# Reading an antibody interface with a HigA antidote protein

The starting design is an antibody Fv, a paired heavy and light variable domain, modelled against a HigA family addiction module antidote protein from Azospira. Every structure and outcome here comes from computer prediction, and real binding may differ.

Target: MEKSGQPTQRNQAPSGPAGNGHLLDEISPGEILLEEFMKPSGLSRAELARRTGLSASLVSKIVSGNSSITSNSAAKLAGYFSTSPAMWLNLQREYRKRLARSQI

Starting design: VH: EVQLVQSGAEVKKPGESLRISCKGSGYTFTSYSITWVRQMPGKGLEWMGRILALYSDTNYSPSFQGHVTISADKSISTAYLQWSSLKASDTAMYYCARLDRGYYAYFGYWGQGTLVTVSS VL: DIQMTQSPSSLSASVGDRVTITCRASQSIGKNLNWYQQKPGKAPKLLIYAASTLQSGVPSRFSGSGSGTDFTLTISSLQPEDFATYYCQQHDPSGLFTFGQGTKVEIK

Predicted starting complex, target first:
Amino acid sequence: MEKSGQPTQRNQAPSGPAGNGHLLDEISPGEILLEEFMKPSGLSRAELARRTGLSASLVSKIVSGNSSITSNSAAKLAGYFSTSPAMWLNLQREYRKRLARSQI
Amino acid sequence: EVQLVQSGAEVKKPGESLRISCKGSGYTFTSYSITWVRQMPGKGLEWMGRILALYSDTNYSPSFQGHVTISADKSISTAYLQWSSLKASDTAMYYCARLDRGYYAYFGYWGQGTLVTVSS
Amino acid sequence: DIQMTQSPSSLSASVGDRVTITCRASQSIGKNLNWYQQKPGKAPKLLIYAASTLQSGVPSRFSGSGSGTDFTLTISSLQPEDFATYYCQQHDPSGLFTFGQGTKVEIK
Repeated sequence: MEKSGQPTQRNQAPSGPAGNGHLLDEISPGEILLEEFMKPSGLSRAELARRTGLSASLVSKIVSGNSSITSNSAAKLAGYFSTSPAMWLNLQREYRKRLARSQI
Repeated sequence: EVQLVQSGAEVKKPGESLRISCKGSGYTFTSYSITWVRQMPGKGLEWMGRILALYSDTNYSPSFQGHVTISADKSISTAYLQWSSLKASDTAMYYCARLDRGYYAYFGYWGQGTLVTVSS
Repeated sequence: DIQMTQSPSSLSASVGDRVTITCRASQSIGKNLNWYQQKPGKAPKLLIYAASTLQSGVPSRFSGSGSGTDFTLTISSLQPEDFATYYCQQHDPSGLFTFGQGTKVEIK
């Protein structure tokens, strides 16, 4: 039977100082979805779309970081993975903040 | 092997605070939610809520929202269930369980239970 | 808020009997229905998940069926160690969980 959809790892500790230019906080919510929820559960993008009712196109865009998690997609991910919708929205909001701060 | 070990039985008076614990081992604790289930004497199982420790993400049953606090300390792989002011009606067995998930969700592993007795 | 109703609340049966327990959801839950066994003084144990999938190590005399709102747990030939209370439990699309009230099976 399939493995739990719970992530196997948490977000990484902070990366090096500004001179390195590359931070853990540049990891998108879509990467978290893929690496910490989908892969441990053996879910493909197509399977997740089918199980959540999200379009396969939207799932692919979220996973690749090319679309934001919105209220609708947060609710569907939360229902399937038994999280709160706020968890996904908070991840999205924190990602935007980190990107804004790391702009050079 | 996956194990959930709960803290020992408690005898308390109404109005006292209490925190009971559930320590997970044999797996990556932060990767799975821990849920809490109440069983009042002679009664059935009631889902209380859960926490995913990695993100400190909680959901509560509407029946328990505001009545208990669920928290975790991921550095010691431990989830907590906490009351600020116990009532006699809180007398029950309390279980923790790991939320397992693949395509479907279920509670695959359970702690041994913590009996909480609240009486004058 | 999805309510789960189990039937019967208790039953007595003899060793070797076929036992059937039903669980009804107040709304469709697809196959998001699990069954647990709890023996006196012990934590619950998962028997069946996804309505019909038998958990590893559970005897094949246990089976589950159903989808939508109506679900059944069957013990094909009741054994003395099957004295227990059985709970259904649903996983709601909003991320909530609910147990049925339980069915006590007594061996007689």

Residues are numbered sequentially along each chain, without an antibody numbering scheme. Binder residues are marked heavy or light.

In CDR-H2, heavy Leu52 and Tyr55 rest on the target's Phe37, and Tyr55 also reaches Met87 and Leu91 and hydrogen bonds to Glu36. Heavy Arg50, Asp57 and Asn59 hydrogen bond along the target loop from Ser82 to Ser84. Heavy Arg101 and Tyr103 in CDR-H3, with light His91 in CDR-L3, engage the stretch from target Gly79 to Ser82.

Each step mutates the template, meaning the best design so far.

## Light Phe97Tyr

What does an added hydroxyl do on this CDR-L3 ring? Light Phe97Tyr is predicted to be harmful. The phenylalanine lies against target Ser82, while the tyrosine variant has no reliable placement. The hydroxyl may be hard to accommodate here, and the template keeps phenylalanine.

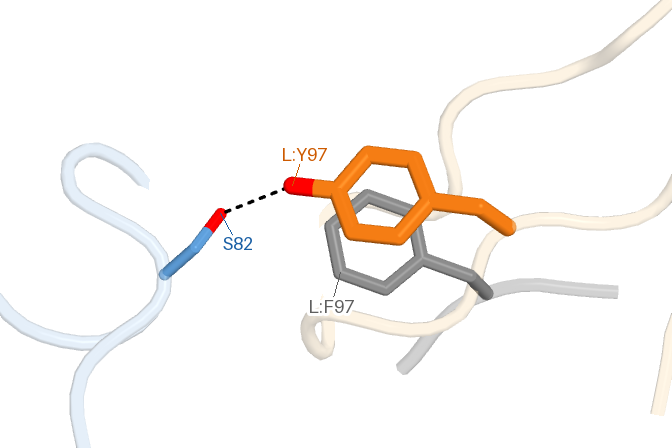
Light Phe97Tyr beside target Ser82, with the old side chain gray, the new one orange and target residues blue. The close-ups each come from a single predicted structure, whose polar contacts are dashed; a bond that most other predictions lack is treated as absent in the text.

## Heavy Gly102Thr

What happens when a CDR-H3 glycine gains a side chain? Heavy Gly102Thr is predicted to boost binding. The glycine grazes target Tyr80, and the threonine only brushes Met1 and Ser41, so contacts hardly explain the result. A branched residue may steady the loop. This variant becomes the template.

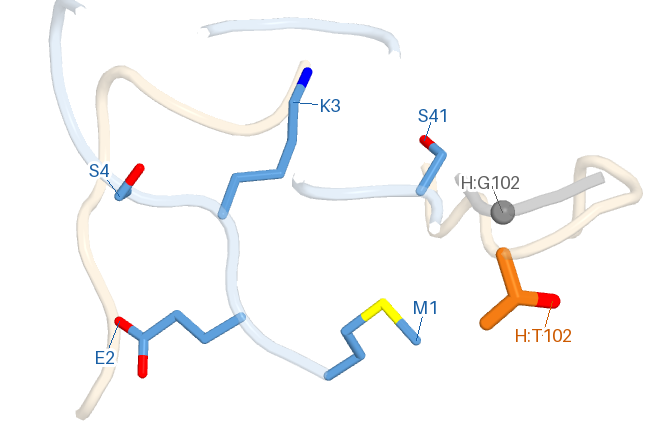
Heavy Gly102Thr with target Met1, Lys3, Ser4 and Ser41.

## Heavy Ala105Pro

How does proline fare further along CDR-H3? Heavy Ala105Pro brings a large predicted loss. The alanine has no lasting contact with the target, yet replacing it leaves the complex without a dependable pose. Proline restricts the backbone and removes its amide hydrogen, which may distort the loop. Alanine stays.

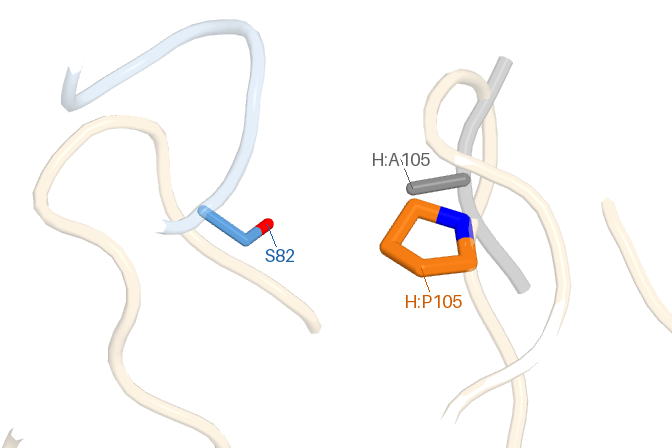
Heavy Ala105Pro near target Ser82.

## Heavy Gly26Leu and Tyr55Trp

What comes of larger residues in both CDR-H1 and CDR-H2? With heavy Gly26Leu and Tyr55Trp, predicted affinity falls sharply. In the template, Gly26 makes no regular target contact, while Tyr55 bonds to target Glu36 and sits against Phe37 and Met87.

The variant cannot be placed with confidence. Tryptophan could crowd that patch, or leucine could strain a backbone shape that suits glycine. Neither mutation can be blamed alone, and both are dropped.

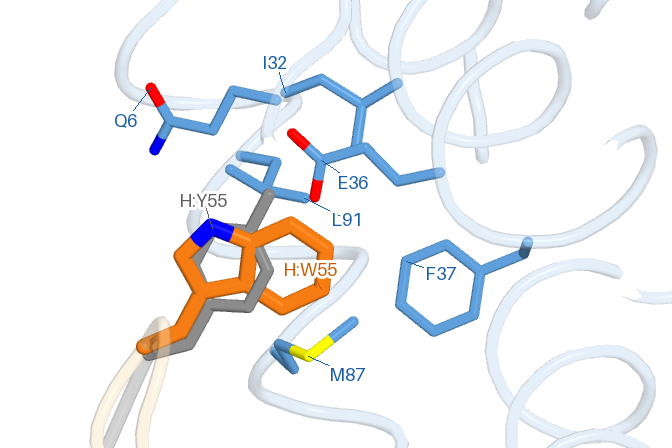
Heavy Tyr55Trp, overlaid on the template's pose, with target Glu36, Phe37, Met87 and Leu91.

## Heavy Arg101Lys

Can one positive side chain replace another in CDR-H3? Heavy Arg101Lys is expected to reduce affinity. The arginine hydrogen bonds to target Ser82 and the Tyr80 backbone, and lies along Tyr80 and Phe81. Lysine only skims the area.

The pose also moves: heavy Asn59 loses its bond to the target's Ser84 backbone, and heavy Tyr103 trades Leu43 and Glu47 for Tyr80. In this arrangement, arginine's broad, flat tip seems to provide bonds that lysine cannot reproduce. The template is unchanged.

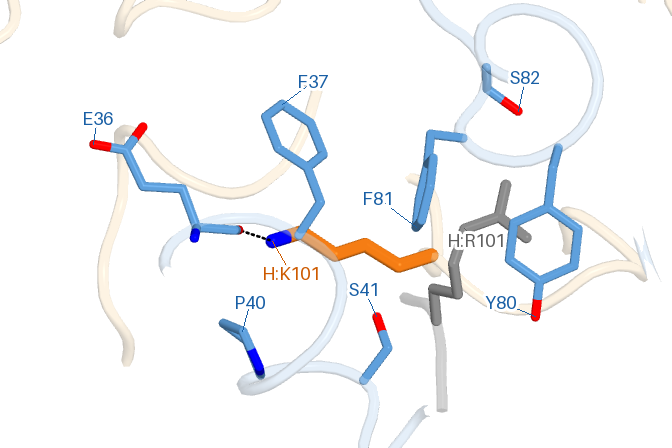
Heavy Arg101Lys with target Glu36, Phe37, Tyr80, Phe81 and Ser82.

## Heavy Leu54Arg and light His91Lys

What about adding positive charge to CDR-H2 and CDR-L3? Heavy Leu54Arg with light His91Lys is predicted to be helpful. Where leucine scarcely meets target Glu36, arginine forms a salt bridge. Light Lys91 keeps histidine's hydrogen bond to the target's Gly79 backbone and exchanges Ser82 for the Tyr80 backbone. These residues lie near the end of a helix, where exposed carbonyls tend to suit a positive group.

The binder shifts, bringing heavy Tyr103 against target Tyr80. Heavy Arg101 gives up its Tyr80 bond and Phe81 packing, and heavy Asn59 its Ser84 backbone bond. Either mutation could account for the gain, and both enter the template.

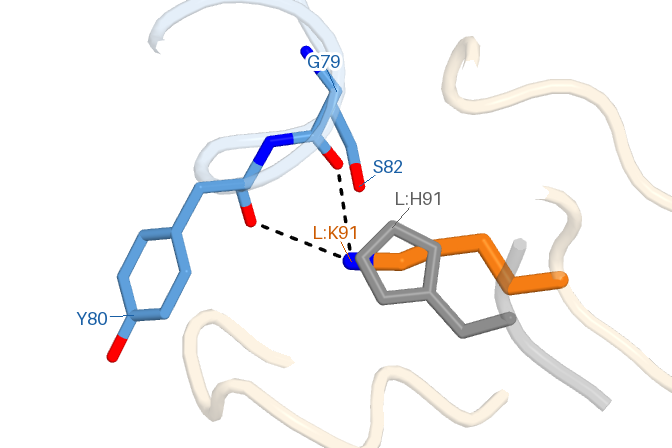
Light His91Lys with target Gly79, Tyr80 and Ser82.

## Heavy Asp57Ser and Tyr103Trp

How does a smaller polar residue in CDR-H2 combine with a bigger ring in CDR-H3? Heavy Asp57Ser and Tyr103Trp are predicted to diminish binding greatly. Asp57 hydrogen bonds to both the backbone and side chain of target Ser84 and rests on Met87, while Tyr103 lies against Arg51 and Tyr80.

No convincing pose emerges. Serine may be too short to keep those bonds, or tryptophan too bulky for its site. The pair is discarded.

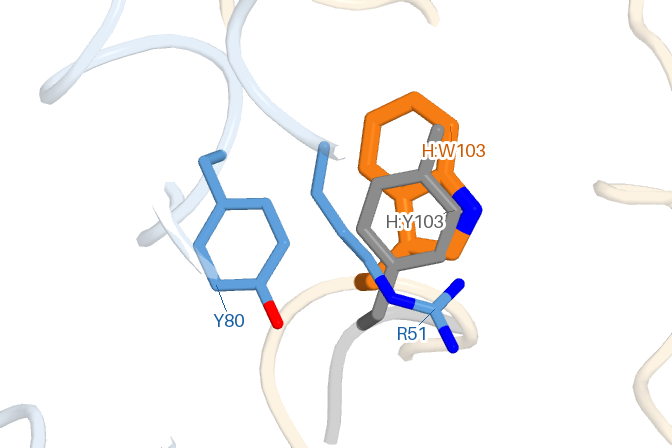
Heavy Tyr103Trp, overlaid on the template's pose, with target Arg51 and Tyr80.

## Heavy Ser33Pro and Asp57Ser

What if the same serine is paired with a CDR-H1 proline? Heavy Ser33Pro with Asp57Ser is predicted to be very harmful. Ser33 only grazes target Ser82, whereas Asp57 holds Ser84, and the variant's placement is uncertain.

The shared mutation casts suspicion on losing the aspartate, although proline could disturb CDR-H1 by itself. Neither is kept.

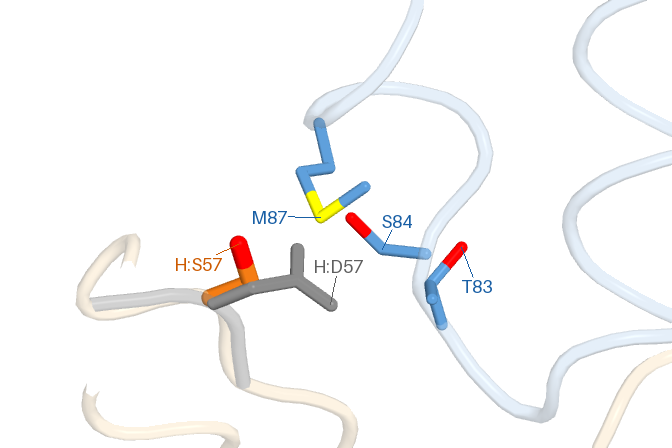
Heavy Asp57Ser, overlaid on the template's pose, with target Thr83, Ser84 and Met87.

## Heavy Tyr55Phe

What does removing this CDR-H2 hydroxyl do? With heavy Tyr55Phe, predicted affinity rises. In the current template, the tyrosine sits on target Phe37, Met87 and Leu91 but no longer bonds to Glu36. Phenylalanine keeps that packing and adds Ile32.

These helical residues form a hydrophobic patch, which plausibly prefers a ring of the same size without an unpartnered polar group. Phe55 joins the template.

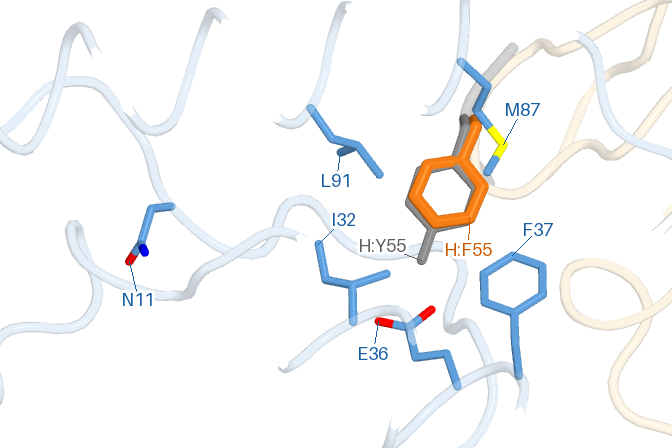
Heavy Tyr55Phe with target Ile32, Glu36, Phe37, Met87 and Leu91.

## Heavy Thr30Ala and light Phe97Leu

What follows from trimming side chains in CDR-H1 and CDR-L3? Heavy Thr30Ala with light Phe97Leu is predicted to be harmless, with no clear benefit. Thr30 just brushes target Gly5, and Phe97 now only grazes Ser82. Neither replacement keeps a steady contact.

There seems to be little to lose here, so the earlier trouble with light Tyr97 may reflect its added size or polarity. The template stays as it is.

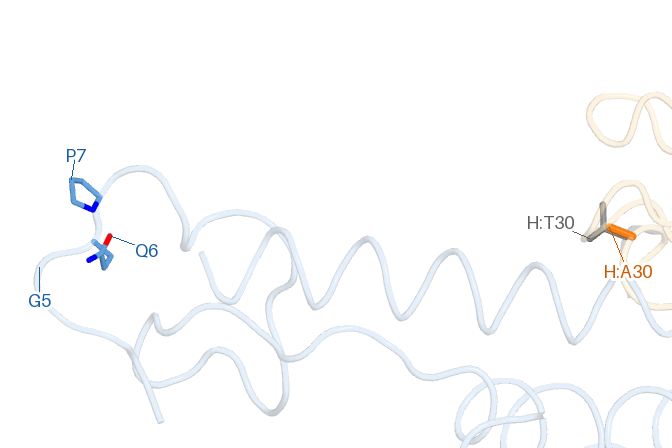
Heavy Thr30Ala near target Gly5, Gln6 and Pro7.

## Heavy Arg101Lys in the current template

How does this CDR-H3 swap behave in its present surroundings? This time heavy Arg101Lys leaves predicted affinity about level. The arginine now bonds to the target's Glu36 backbone and leans on Pro40, while lysine lightly touches Glu36, Pro40 and Ser41.

Arginine has already left its bonds to target Tyr80 and Ser82, which may be why replacing it costs so little. The same mutation can have different effects in different templates. Arg101 is retained.

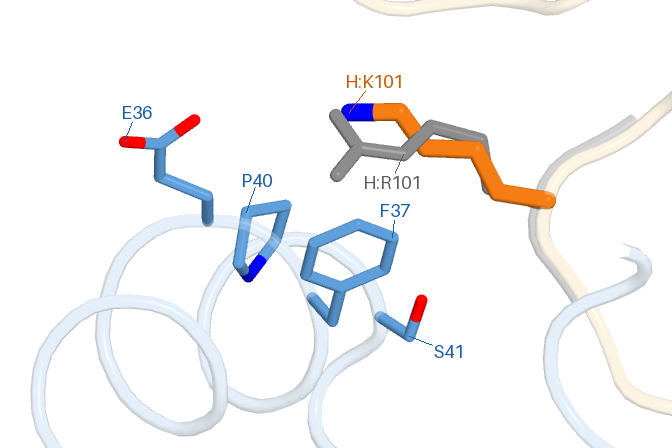
Heavy Arg101Lys with target Glu36, Phe37, Pro40 and Ser41.

## Heavy Arg54His

Can histidine take over from this CDR-H2 arginine? Heavy Arg54His is expected to reduce affinity substantially. Arginine forms the salt bridge with target Glu36 and rests against Gly5. Histidine hardly reaches Glu36, and heavy Arg101 also loses its packing on Pro40.

Like the original leucine, histidine is shorter and usually uncharged. This single mutation suggests that a long, positive side chain matters here, and Arg54 remains.

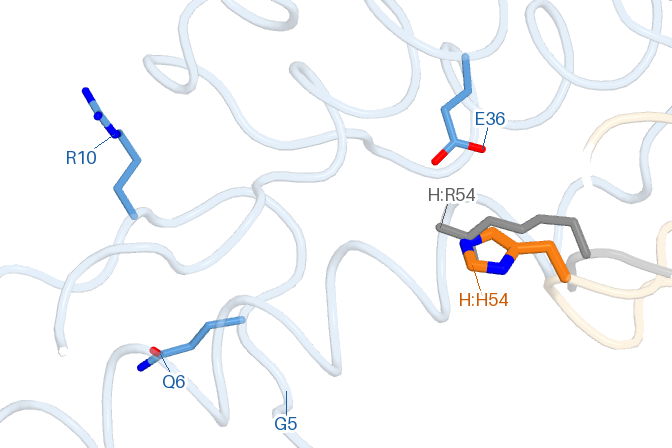
Heavy Arg54His with target Gly5, Gln6, Arg10 and Glu36.

## Heavy Ala105Asp and light Ser94Tyr

What do an acid in CDR-H3 and a ring in CDR-L3 do together? Heavy Ala105Asp and light Ser94Tyr give a predicted gain. Alanine only approaches target Ser82, but aspartate hydrogen bonds to it, without the backbone constraint of proline. Light Ser94 grazes target Gly79, and tyrosine extends that faint contact to Ala78 and Thr83.

Nearby, heavy Asn59 gains a bond to the target's Thr83 backbone, heavy Tyr103 gains one to the Gly42 backbone, and heavy Arg101 returns to Phe81. They give up packing on Ser84, Tyr80 and Pro40, respectively. The aspartate offers the clearer explanation, though this step cannot separate the mutations. Both carry forward.

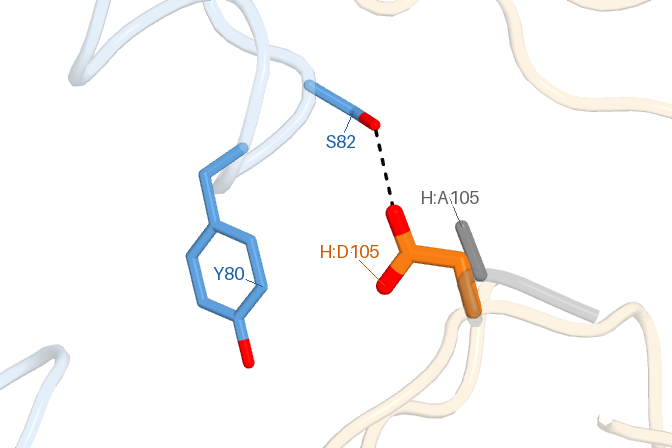
Heavy Ala105Asp with target Tyr80 and Ser82.

## Light Tyr94Asp

What happens when that CDR-L3 ring becomes a small acid? Light Tyr94Asp is predicted to be neutral. Aspartate still skims target Ala78 and Gly79, losing only the slight touch on Thr83. Tolerance of such different side chains suggests that heavy Asp105 supplies most of the preceding gain. The template keeps Tyr94.

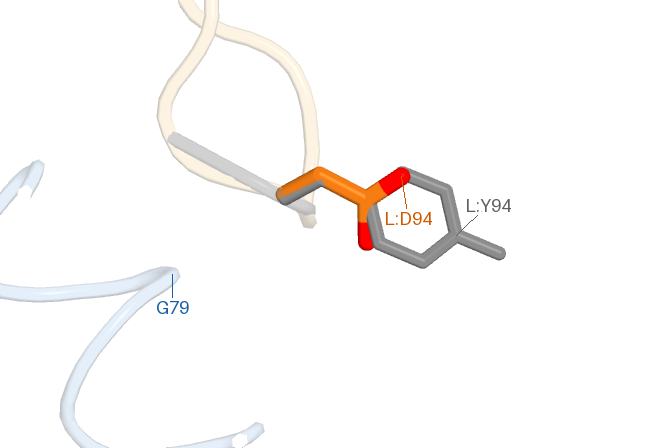
Light Tyr94Asp beside target Gly79.

## Heavy Phe55Met and light Gly95Tyr

How does a flexible side chain in CDR-H2 pair with added bulk in CDR-L3? Under heavy Phe55Met and light Gly95Tyr, predicted affinity falls steeply. Phe55 covers the target's hydrophobic patch, and Gly95 lies just within reach of Ala78, Gly79 and Ser82.

The variant has no trustworthy pose. Methionine may fill the patch less well than a flat ring, or tyrosine may not fit where glycine sits. Both are set aside.

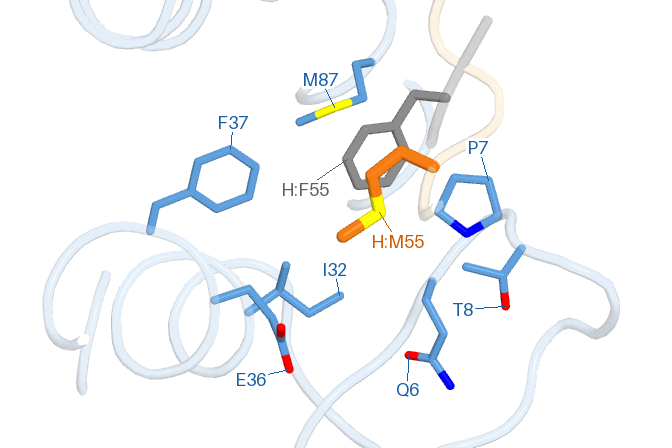
Heavy Phe55Met with target Ile32, Glu36, Phe37 and Met87.

## Heavy Asp57Arg and Tyr103Phe

What results from reversing a CDR-H2 charge while removing a CDR-H3 hydroxyl? Heavy Asp57Arg with Tyr103Phe produces a large predicted loss. In the template, Asp57 holds target Ser84. Tyr103 bonds to the target's Gly42 backbone, lies against Leu43, Glu47 and Arg51, and bonds through its own backbone to Tyr80.

The mutant's position is unresolved. Arginine is a poor substitute for a hydrogen bond acceptor, and phenylalanine would lack the hydroxyl that presumably meets Gly42. Either could be responsible, and the template stands.

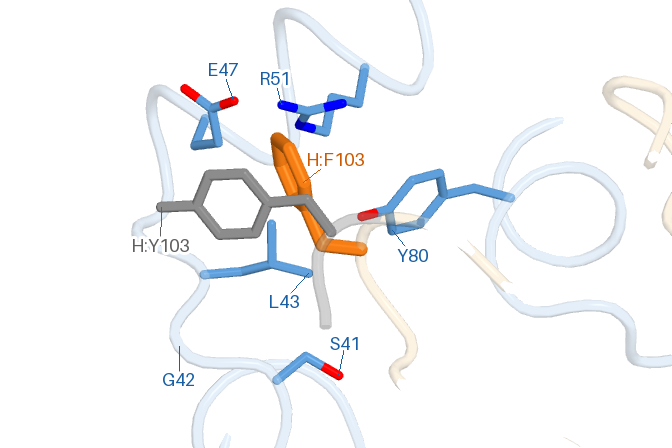
Heavy Tyr103Phe, overlaid on the template's pose, with target Gly42, Leu43, Glu47, Arg51 and Tyr80.

## The resulting design

The best design carries heavy Leu54Arg, Tyr55Phe, Gly102Thr and Ala105Asp, with light His91Lys and Ser94Tyr. It has a confidently modelled interface and is predicted to bind far better than the start.

Final design: VH: EVQLVQSGAEVKKPGESLRISCKGSGYTFTSYSITWVRQMPGKGLEWMGRILARFSDTNYSPSFQGHVTISADKSISTAYLQWSSLKASDTAMYYCARLDRTYYDYFGYWGQGTLVTVSS VL: DIQMTQSPSSLSASVGDRVTITCRASQSIGKNLNWYQQKPGKAPKLLIYAASTLQSGVPSRFSGSGSGTDFTLTISSLQPEDFATYYCQQKDPYGLFTFGQGTKVEIK

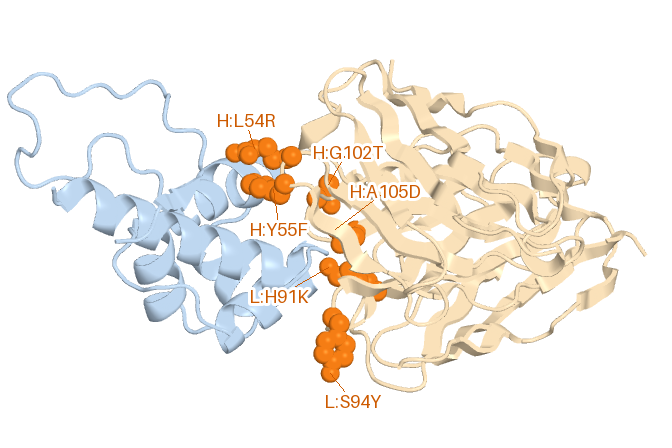
The whole final complex, with the target pale blue, the binder pale orange and side chains that differ from the start as orange spheres.

## What this target wants

The predictions favor a hydrophobic contact with a salt bridge beside it. Phenylalanine at heavy 55 covers target Ile32, Phe37, Met87 and Leu91, supported by heavy Leu52, while a long, positive arginine at heavy 54 pairs with Glu36.

Along target Gly79 to Ser84, they favor hydrogen bonding side chains: light Lys91 for the Gly79 and Tyr80 backbone, heavy Arg50 and Asp105 for Ser82, heavy Asn59 for Thr83 and heavy Asp57 for Ser84. Heavy Tyr103 and Tyr104 lie against target Arg51, with Tyr104 also bonding to it. Threonine is preferred to glycine at heavy 102, while light 94 appears permissive and the need for arginine at heavy 101 depends on the pose.

The predictions argue against histidine at heavy 54, proline at heavy 105 and tyrosine at light 97. They also suggest caution about replacing heavy Asp57 or Tyr103, or putting tryptophan or methionine at heavy 55, although those losses all come from paired mutations.